Target, protein GrpE from Campylobacterota: MSKKNKRPEESEKKLSREEEKKKNESQEPEELEEFGCEEKLADCQKEVEEYKDRYLRAHADFENMKKRLEKDKSTAVMYANEAFATDLLSVIDTFENALASIDKIQGDEAVEKIKEGIALTYEQLLKVLKKHGVEEIANEGVFDPHVHQVVQQVESDAHEQNEIVHVLQKGYKLRDRVLRPSMVSTKK

Starting minibinder: SSEDREEIEKILREIEEKMEHSPPPKRPILRVLEELLRELAKKNGDDSEPLIKIFKELVEAFA

The predicted pose of the binder on its target:
Amino acid sequence: MSKKNKRPEESEKKLSREEEKKKNESQEPEELEEFGCEEKLADCQKEVEEYKDRYLRAHADFENMKKRLEKDKSTAVMYANEAFATDLLSVIDTFENALASIDKIQGDEAVEKIKEGIALTYEQLLKVLKKHGVEEIANEGVFDPHVHQVVQQVESDAHEQNEIVHVLQKGYKLRDRVLRPSMVSTKK
Amino acid sequence: SSEDREEIEKILREIEEKMEHSPPPKRPILRVLEELLRELAKKNGDDSEPLIKIFKELVEAFA
């Protein structure tokens, strides 16, 4: 409020330089009040305006830099998570293949407990990925070229043309970014 | 079986080596695999070989 450029400032520590500019001065009180006070007031008011402009410009620069840094931080976090999530997709695929294989293994109670431990580890891995924004791509209905890759076409009486019939490899996305497409077969 | 136990110990050594060289996010998964494989080693049955092969494949995925 009081920063409306009408008031000179807290540059009291700097006043010594401005006061020494004038050498020719008069002894008359009215003349001193007429010339010296008005000129110093105008100089102070101008200086206040300059500091106000500098402050507003610095504040704008700070806000612009803050916005840029916030964007850079968000981008850096997204890129780090993307590379990490992509590295884990091969681990997920291996777990899925392993789970399909262990369903065929028959054994005693200890074997069944180990199979359950592997399945639980897989579920925990998927839960961690979902917590960080990584989700499986939906594979229902007609394929979408933005998120699906058709690798073969098959005959199916139960499906509409171009509808996904089989999911051959699960695809994943990080929020709105596709990490890899689902590889699917579709109705011919 | 002594052959199964030797193979398990070999895989356990590989897990330890990979944990030292893996990024931090992969280590908890490797540690769970290590714990499960040690439980398999306590088993006295003859049908461990199929599970041992699965553990080998899982550990190799971390290369």

All structures and binding outcomes here are computational estimates, and none has been measured.

## Mutant 1

Problem: Each mutant is made from, and compared with, the template, the best binder design so far. What does p.Leu40Ile + p.Leu51Ile, in helices 2 and 3, do?

Solution: Predicted affinity falls sharply. In the template, Leu40 touches target Ile114, and Leu51 meets target Ile105 and Val111. The mutant cannot be placed reliably. Isoleucine is equally hydrophobic but branches nearer the backbone, so shape may matter, though neither mutation can be blamed individually.

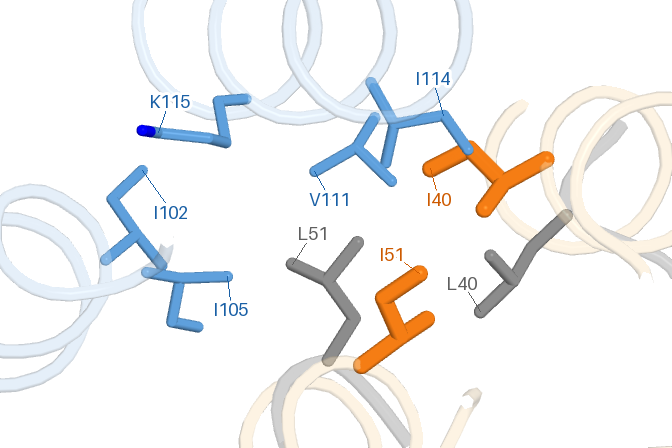
p.Leu40Ile + p.Leu51Ile overlaid on the template's pose near target Ile105, Val111 and Ile114, with old side chains gray, new ones orange and target residues blue. Dashes in these pictures mark polar contacts in a single prediction; the text counts only contacts that most of the models share.

## Mutant 2

Problem: How does p.Leu36Glu, in helix 2, fare?

Solution: It is a far poorer predicted binder. Leu36 lies against target Gly117 and Ile118, whereas the mutant has no dependable binding mode. Glycine leaves room for a nonpolar side chain, and burying a charge there is probably costly.

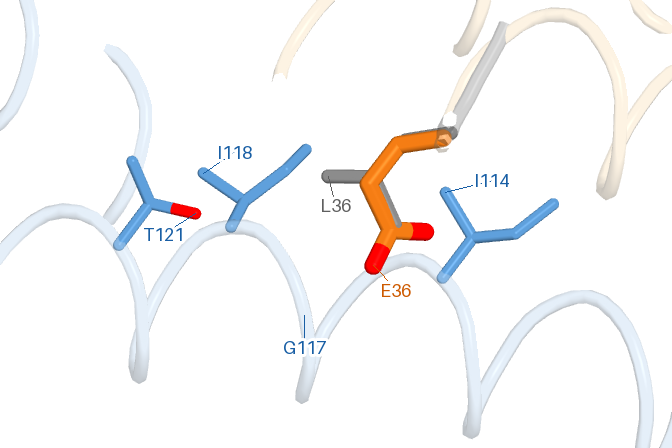
p.Leu36Glu overlaid on the template's pose near target Gly117 and Ile118.

## Mutant 3

Problem: What follows from p.Asp4Thr + p.Ala63Pro, in helix 1 and at the C-terminus?

Solution: Predicted affinity rises, and this mutant becomes the template. Position 4 makes no consistent target contact before or after. Pro63 reaches target Asp87, where alanine had no steady partner, and binder Leu33 gains target Phe95. The rigid ring may settle the tail, but the mutations are not tested separately.

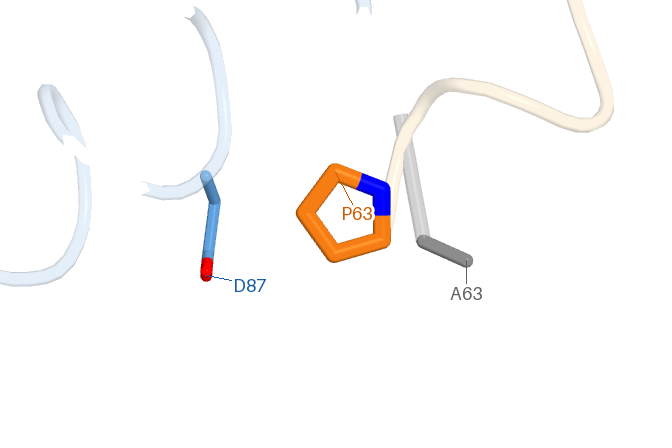
p.Ala63Pro beside target Asp87, with the old binder overlaid on the new pose.

## Mutant 4

Problem: Does p.Leu36Asn, a neutral polar replacement, suit helix 2?

Solution: The mutant is expected to be a weaker binder. Asn36 keeps target Gly117 and hydrogen-bonds to target Thr121, but loses leucine's contact with target Ile118. The new bond apparently cannot repay the lost hydrophobic packing.

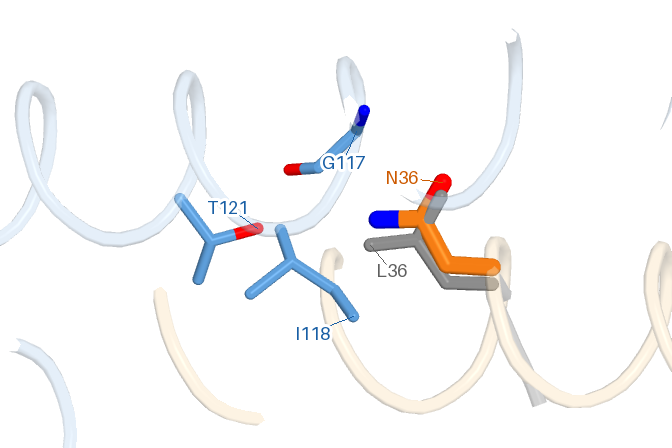
p.Leu36Asn with target Gly117, Ile118 and Thr121.

## Mutant 5

Problem: What happens with p.Ile29Trp, in helix 2?

Solution: Predicted affinity decreases steeply. Ile29 rests against target Gln124 and Leu125; with tryptophan, the modelled complex becomes uncertain. The large indole probably does not fit the space that isoleucine fills.

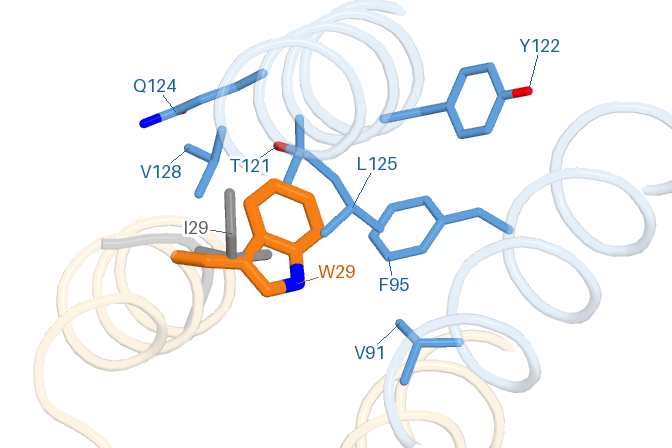
p.Ile29Trp overlaid on the template's pose near target Phe95, Gln124 and Leu125.

## Mutant 6

Problem: How does p.Pro50Asn, in helix 3, compare?

Solution: It is expected to be a much weaker binder. Pro50 touches Ile105 in a target loop, and the mutant's position on the target is unresolved. Asparagine removes both a nonpolar ring and a backbone constraint, and either loss could matter.

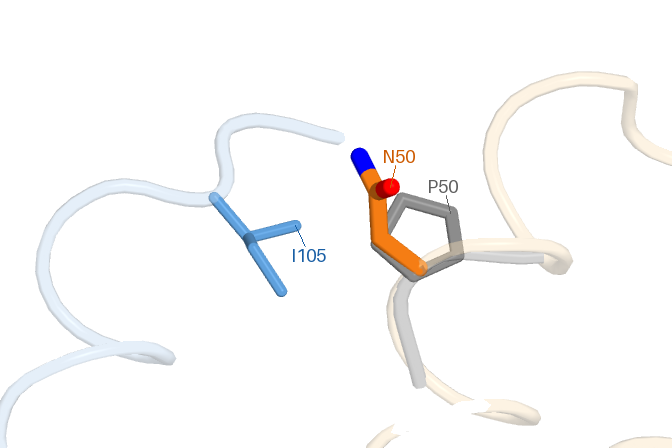
p.Pro50Asn beside target Ile105.

## Mutant 7

Problem: What does an aromatic ring do in p.Leu36Tyr?

Solution: Predicted affinity falls. Tyr36 still meets target Gly117 but gives up target Ile118. Taken with glutamate and asparagine, this suggests that the site prefers leucine's aliphatic shape, which extra bulk cannot replace.

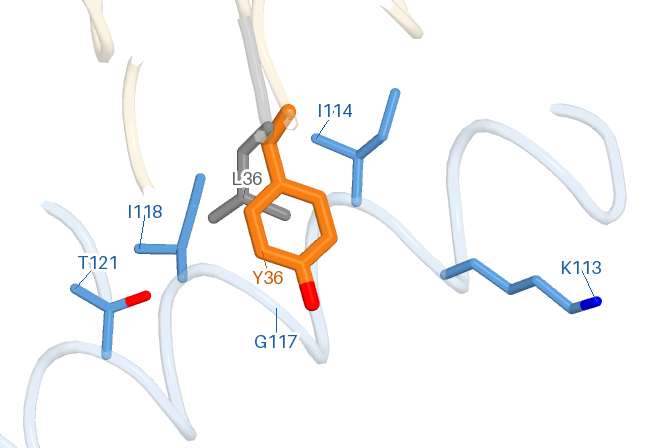
p.Leu36Tyr with target Gly117, Ile118 and Thr121.

## Mutant 8

Problem: What is the effect of p.Ala61Pro, late in helix 3?

Solution: The result is a much poorer predicted binder. Ala61 sits against target Val91 and Thr94, while the mutant has no trustworthy placement. Proline lacks the amide hydrogen that helical bonding needs, so it may distort this end of the helix.

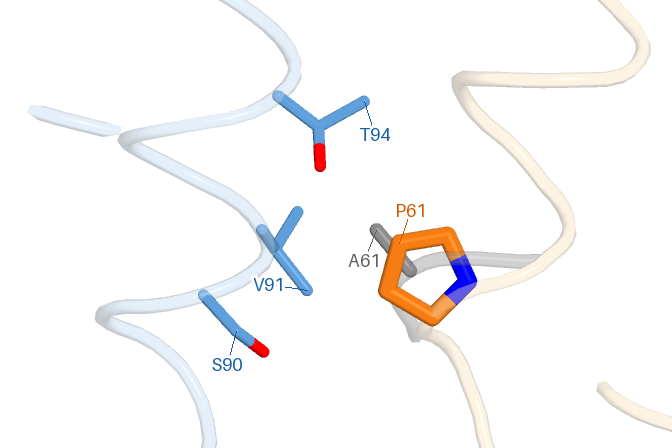
p.Ala61Pro with target Ser90, Val91 and Thr94.

## Mutant 9

Problem: How does helix 3 respond to p.Leu51Tyr + p.Leu58Trp?

Solution: Predicted affinity decreases greatly. In the template, Leu51 contacts target Ile105, Val111 and Ile114, and Leu58 covers target Thr94, Phe95 and Ala98. No convincing complex emerges for the mutant. Either aromatic ring, or both, may crowd a closely fitted surface.

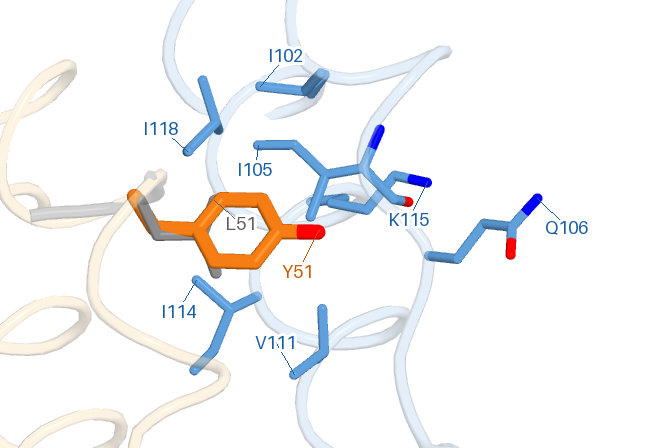
p.Leu51Tyr overlaid on the template's pose near target Ile105, Val111 and Ile114.

## Mutant 10

Problem: What comes of shortening a side chain with p.Ile29Val?

Solution: Predicted affinity falls a long way. Val29 retains target Leu125 but no longer reaches target Gln124. That small loss hardly explains so large an effect, although the tryptophan result also points to a narrow size preference.

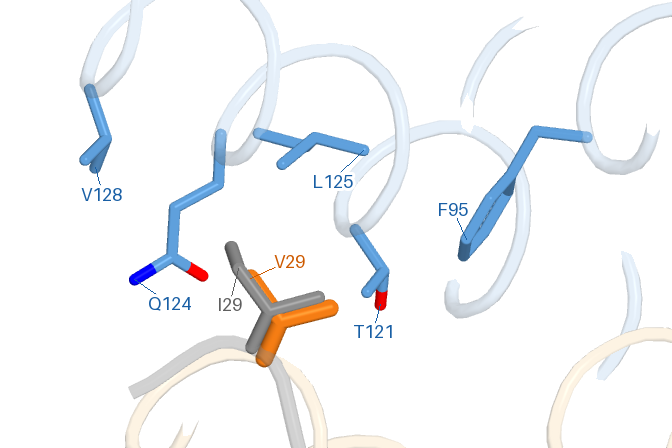
p.Ile29Val with target Gln124 and Leu125.

## Mutant 11

Problem: What does p.Glu39Lys + p.Leu51Val, in helices 2 and 3, bring?

Solution: A far weaker binder is expected. Glu39 only grazes target Ile114, while Leu51 nestles among target Ile105, Val111 and Ile114. The mutant's docking is unreliable. Valine may be too short, but the accompanying charge reversal could also contribute.

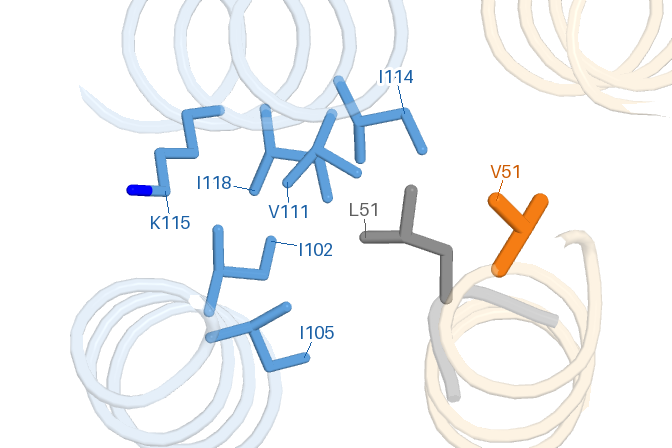
p.Leu51Val with target Ile105, Val111 and Ile114.

## Mutant 12

Problem: How does a positive charge in helix 2, p.Val32Arg, fare?

Solution: This is a better predicted binder, and it becomes the template. Arg32 touches target Thr121, just as valine does, so the contacts do not explain the gain. Arginine favors helices more than valine, and its long stem may preserve packing while the charge stays in water.

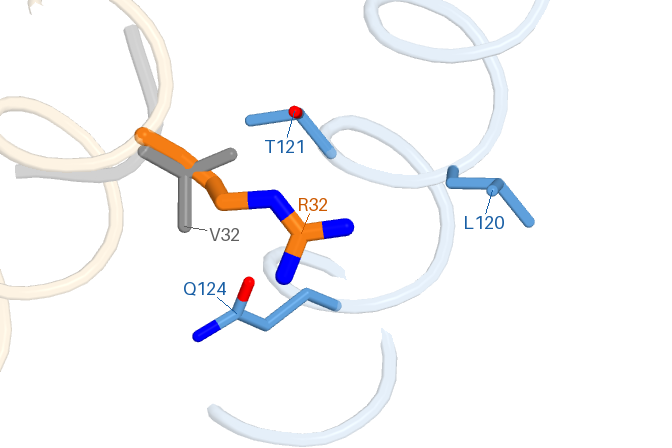
p.Val32Arg with target Leu120, Thr121 and Gln124.

## Mutant 13

Problem: What does removing a charge from helix 2, with p.Lys26Ile, do?

Solution: Predicted affinity increases, and the mutation is carried forward. Lys26 touches target Leu88; Ile26 keeps that contact and adds target Phe84, which binder Pro63 now also reaches. Meanwhile, binder Pro25, Ile29 and Leu51 lose target Phe84, Phe95 and Ile114, respectively. A nonpolar side chain on this hydrophobic patch seems to outweigh those losses.

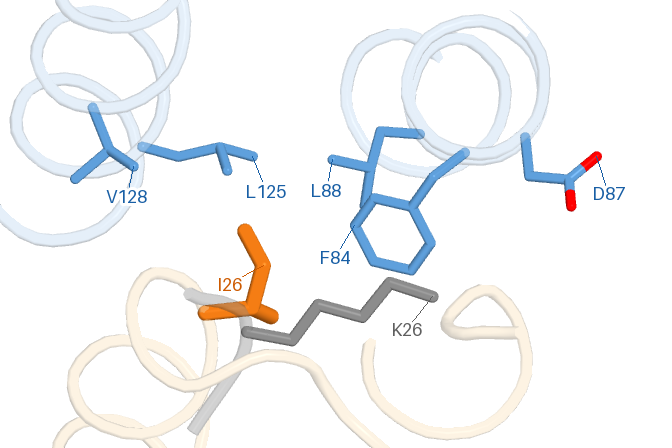
p.Lys26Ile with target Phe84, Asp87 and Leu88.

## Mutant 14

Problem: Does p.Lys43Arg, in helix 2, make a difference?

Solution: Predicted affinity is essentially unchanged, so the template stays. Both residues form a salt bridge with target Asp108 and touch target Ala110. Arginine also meets target Val111, without evident benefit. Either positive side chain seems to serve.

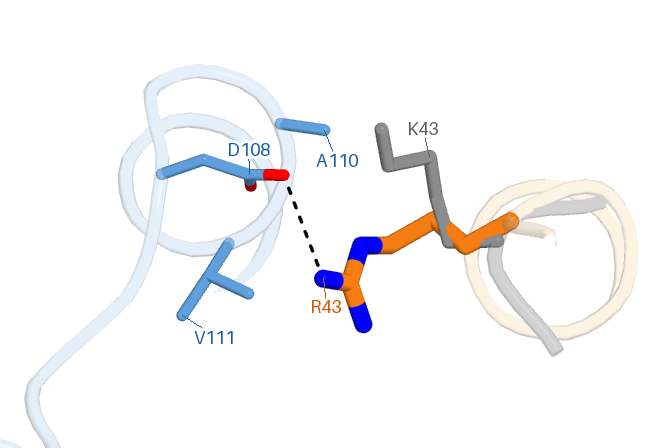
p.Lys43Arg with target Asp108, Ala110 and Val111.

## Mutant 15

Problem: What is the outcome of p.Pro25Ala, early in helix 2?

Solution: The mutant is expected to bind about equally well and is not kept. Pro25 leans on target His132, whereas Ala25 only brushes that residue and target Val128. This contact probably contributes little.

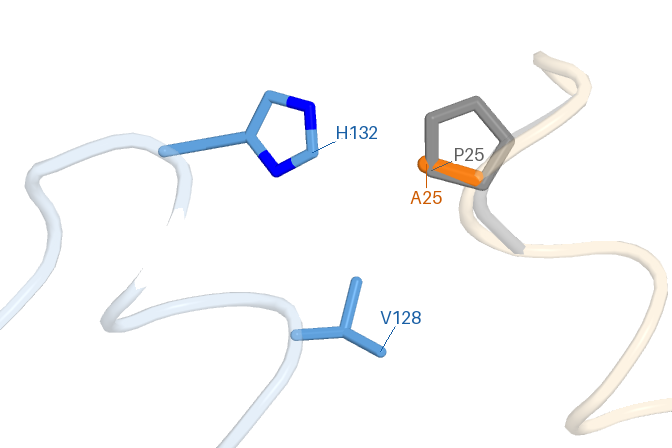
p.Pro25Ala with target Val128 and His132.

## What GrpE wants

The best design carries p.Asp4Thr + p.Lys26Ile + p.Val32Arg + p.Ala63Pro. It has a confidently modelled interface and is a far better predicted binder than the starting design.

Final sequence: SSETREEIEKILREIEEKMEHSPPPIRPILRRLEELLRELAKKNGDDSEPLIKIFKELVEAFP

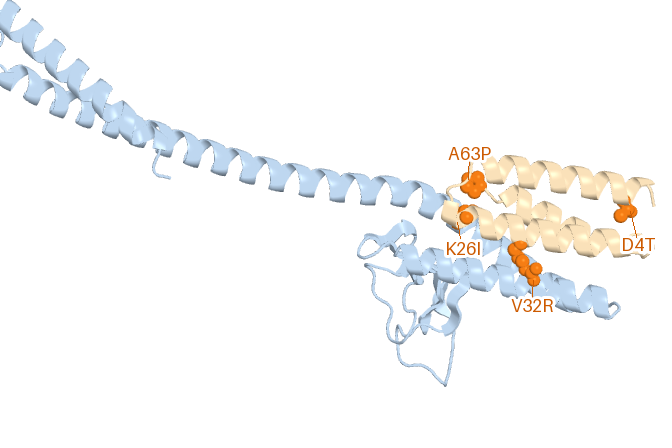
The final complex, with the target pale blue, the binder pale orange and side chains that differ from the start as orange spheres.

The predictions favor a closely fitted, mostly aliphatic face on binder helices 2 and 3. In helix 2, they favor Ile26 against target Phe84 and Leu88, Ile29 against target Gln124 and Leu125, and Leu36 against target Gly117 and Ile118. In helix 3, they favor Pro50 by target Ile105 and a small Ala61 by target Val91 and Thr94. Binder Leu40, Leu51 and Leu58 look worth keeping, although they are only changed in double mutants. Binder Leu33, Ile54, Phe55 and Phe62 add untested hydrophobic contacts.

Charge is accommodated at binder position 32, where arginine is favored over valine, and at 43, where lysine or arginine pairs with target Asp108. Binder position 25 tolerates alanine, and terminal Pro63 is favored at least alongside Thr4. The predictions argue against resizing binder Ile29, putting charged, polar or aromatic residues in place of Leu36, exchanging Pro50 for asparagine, and introducing proline at 61.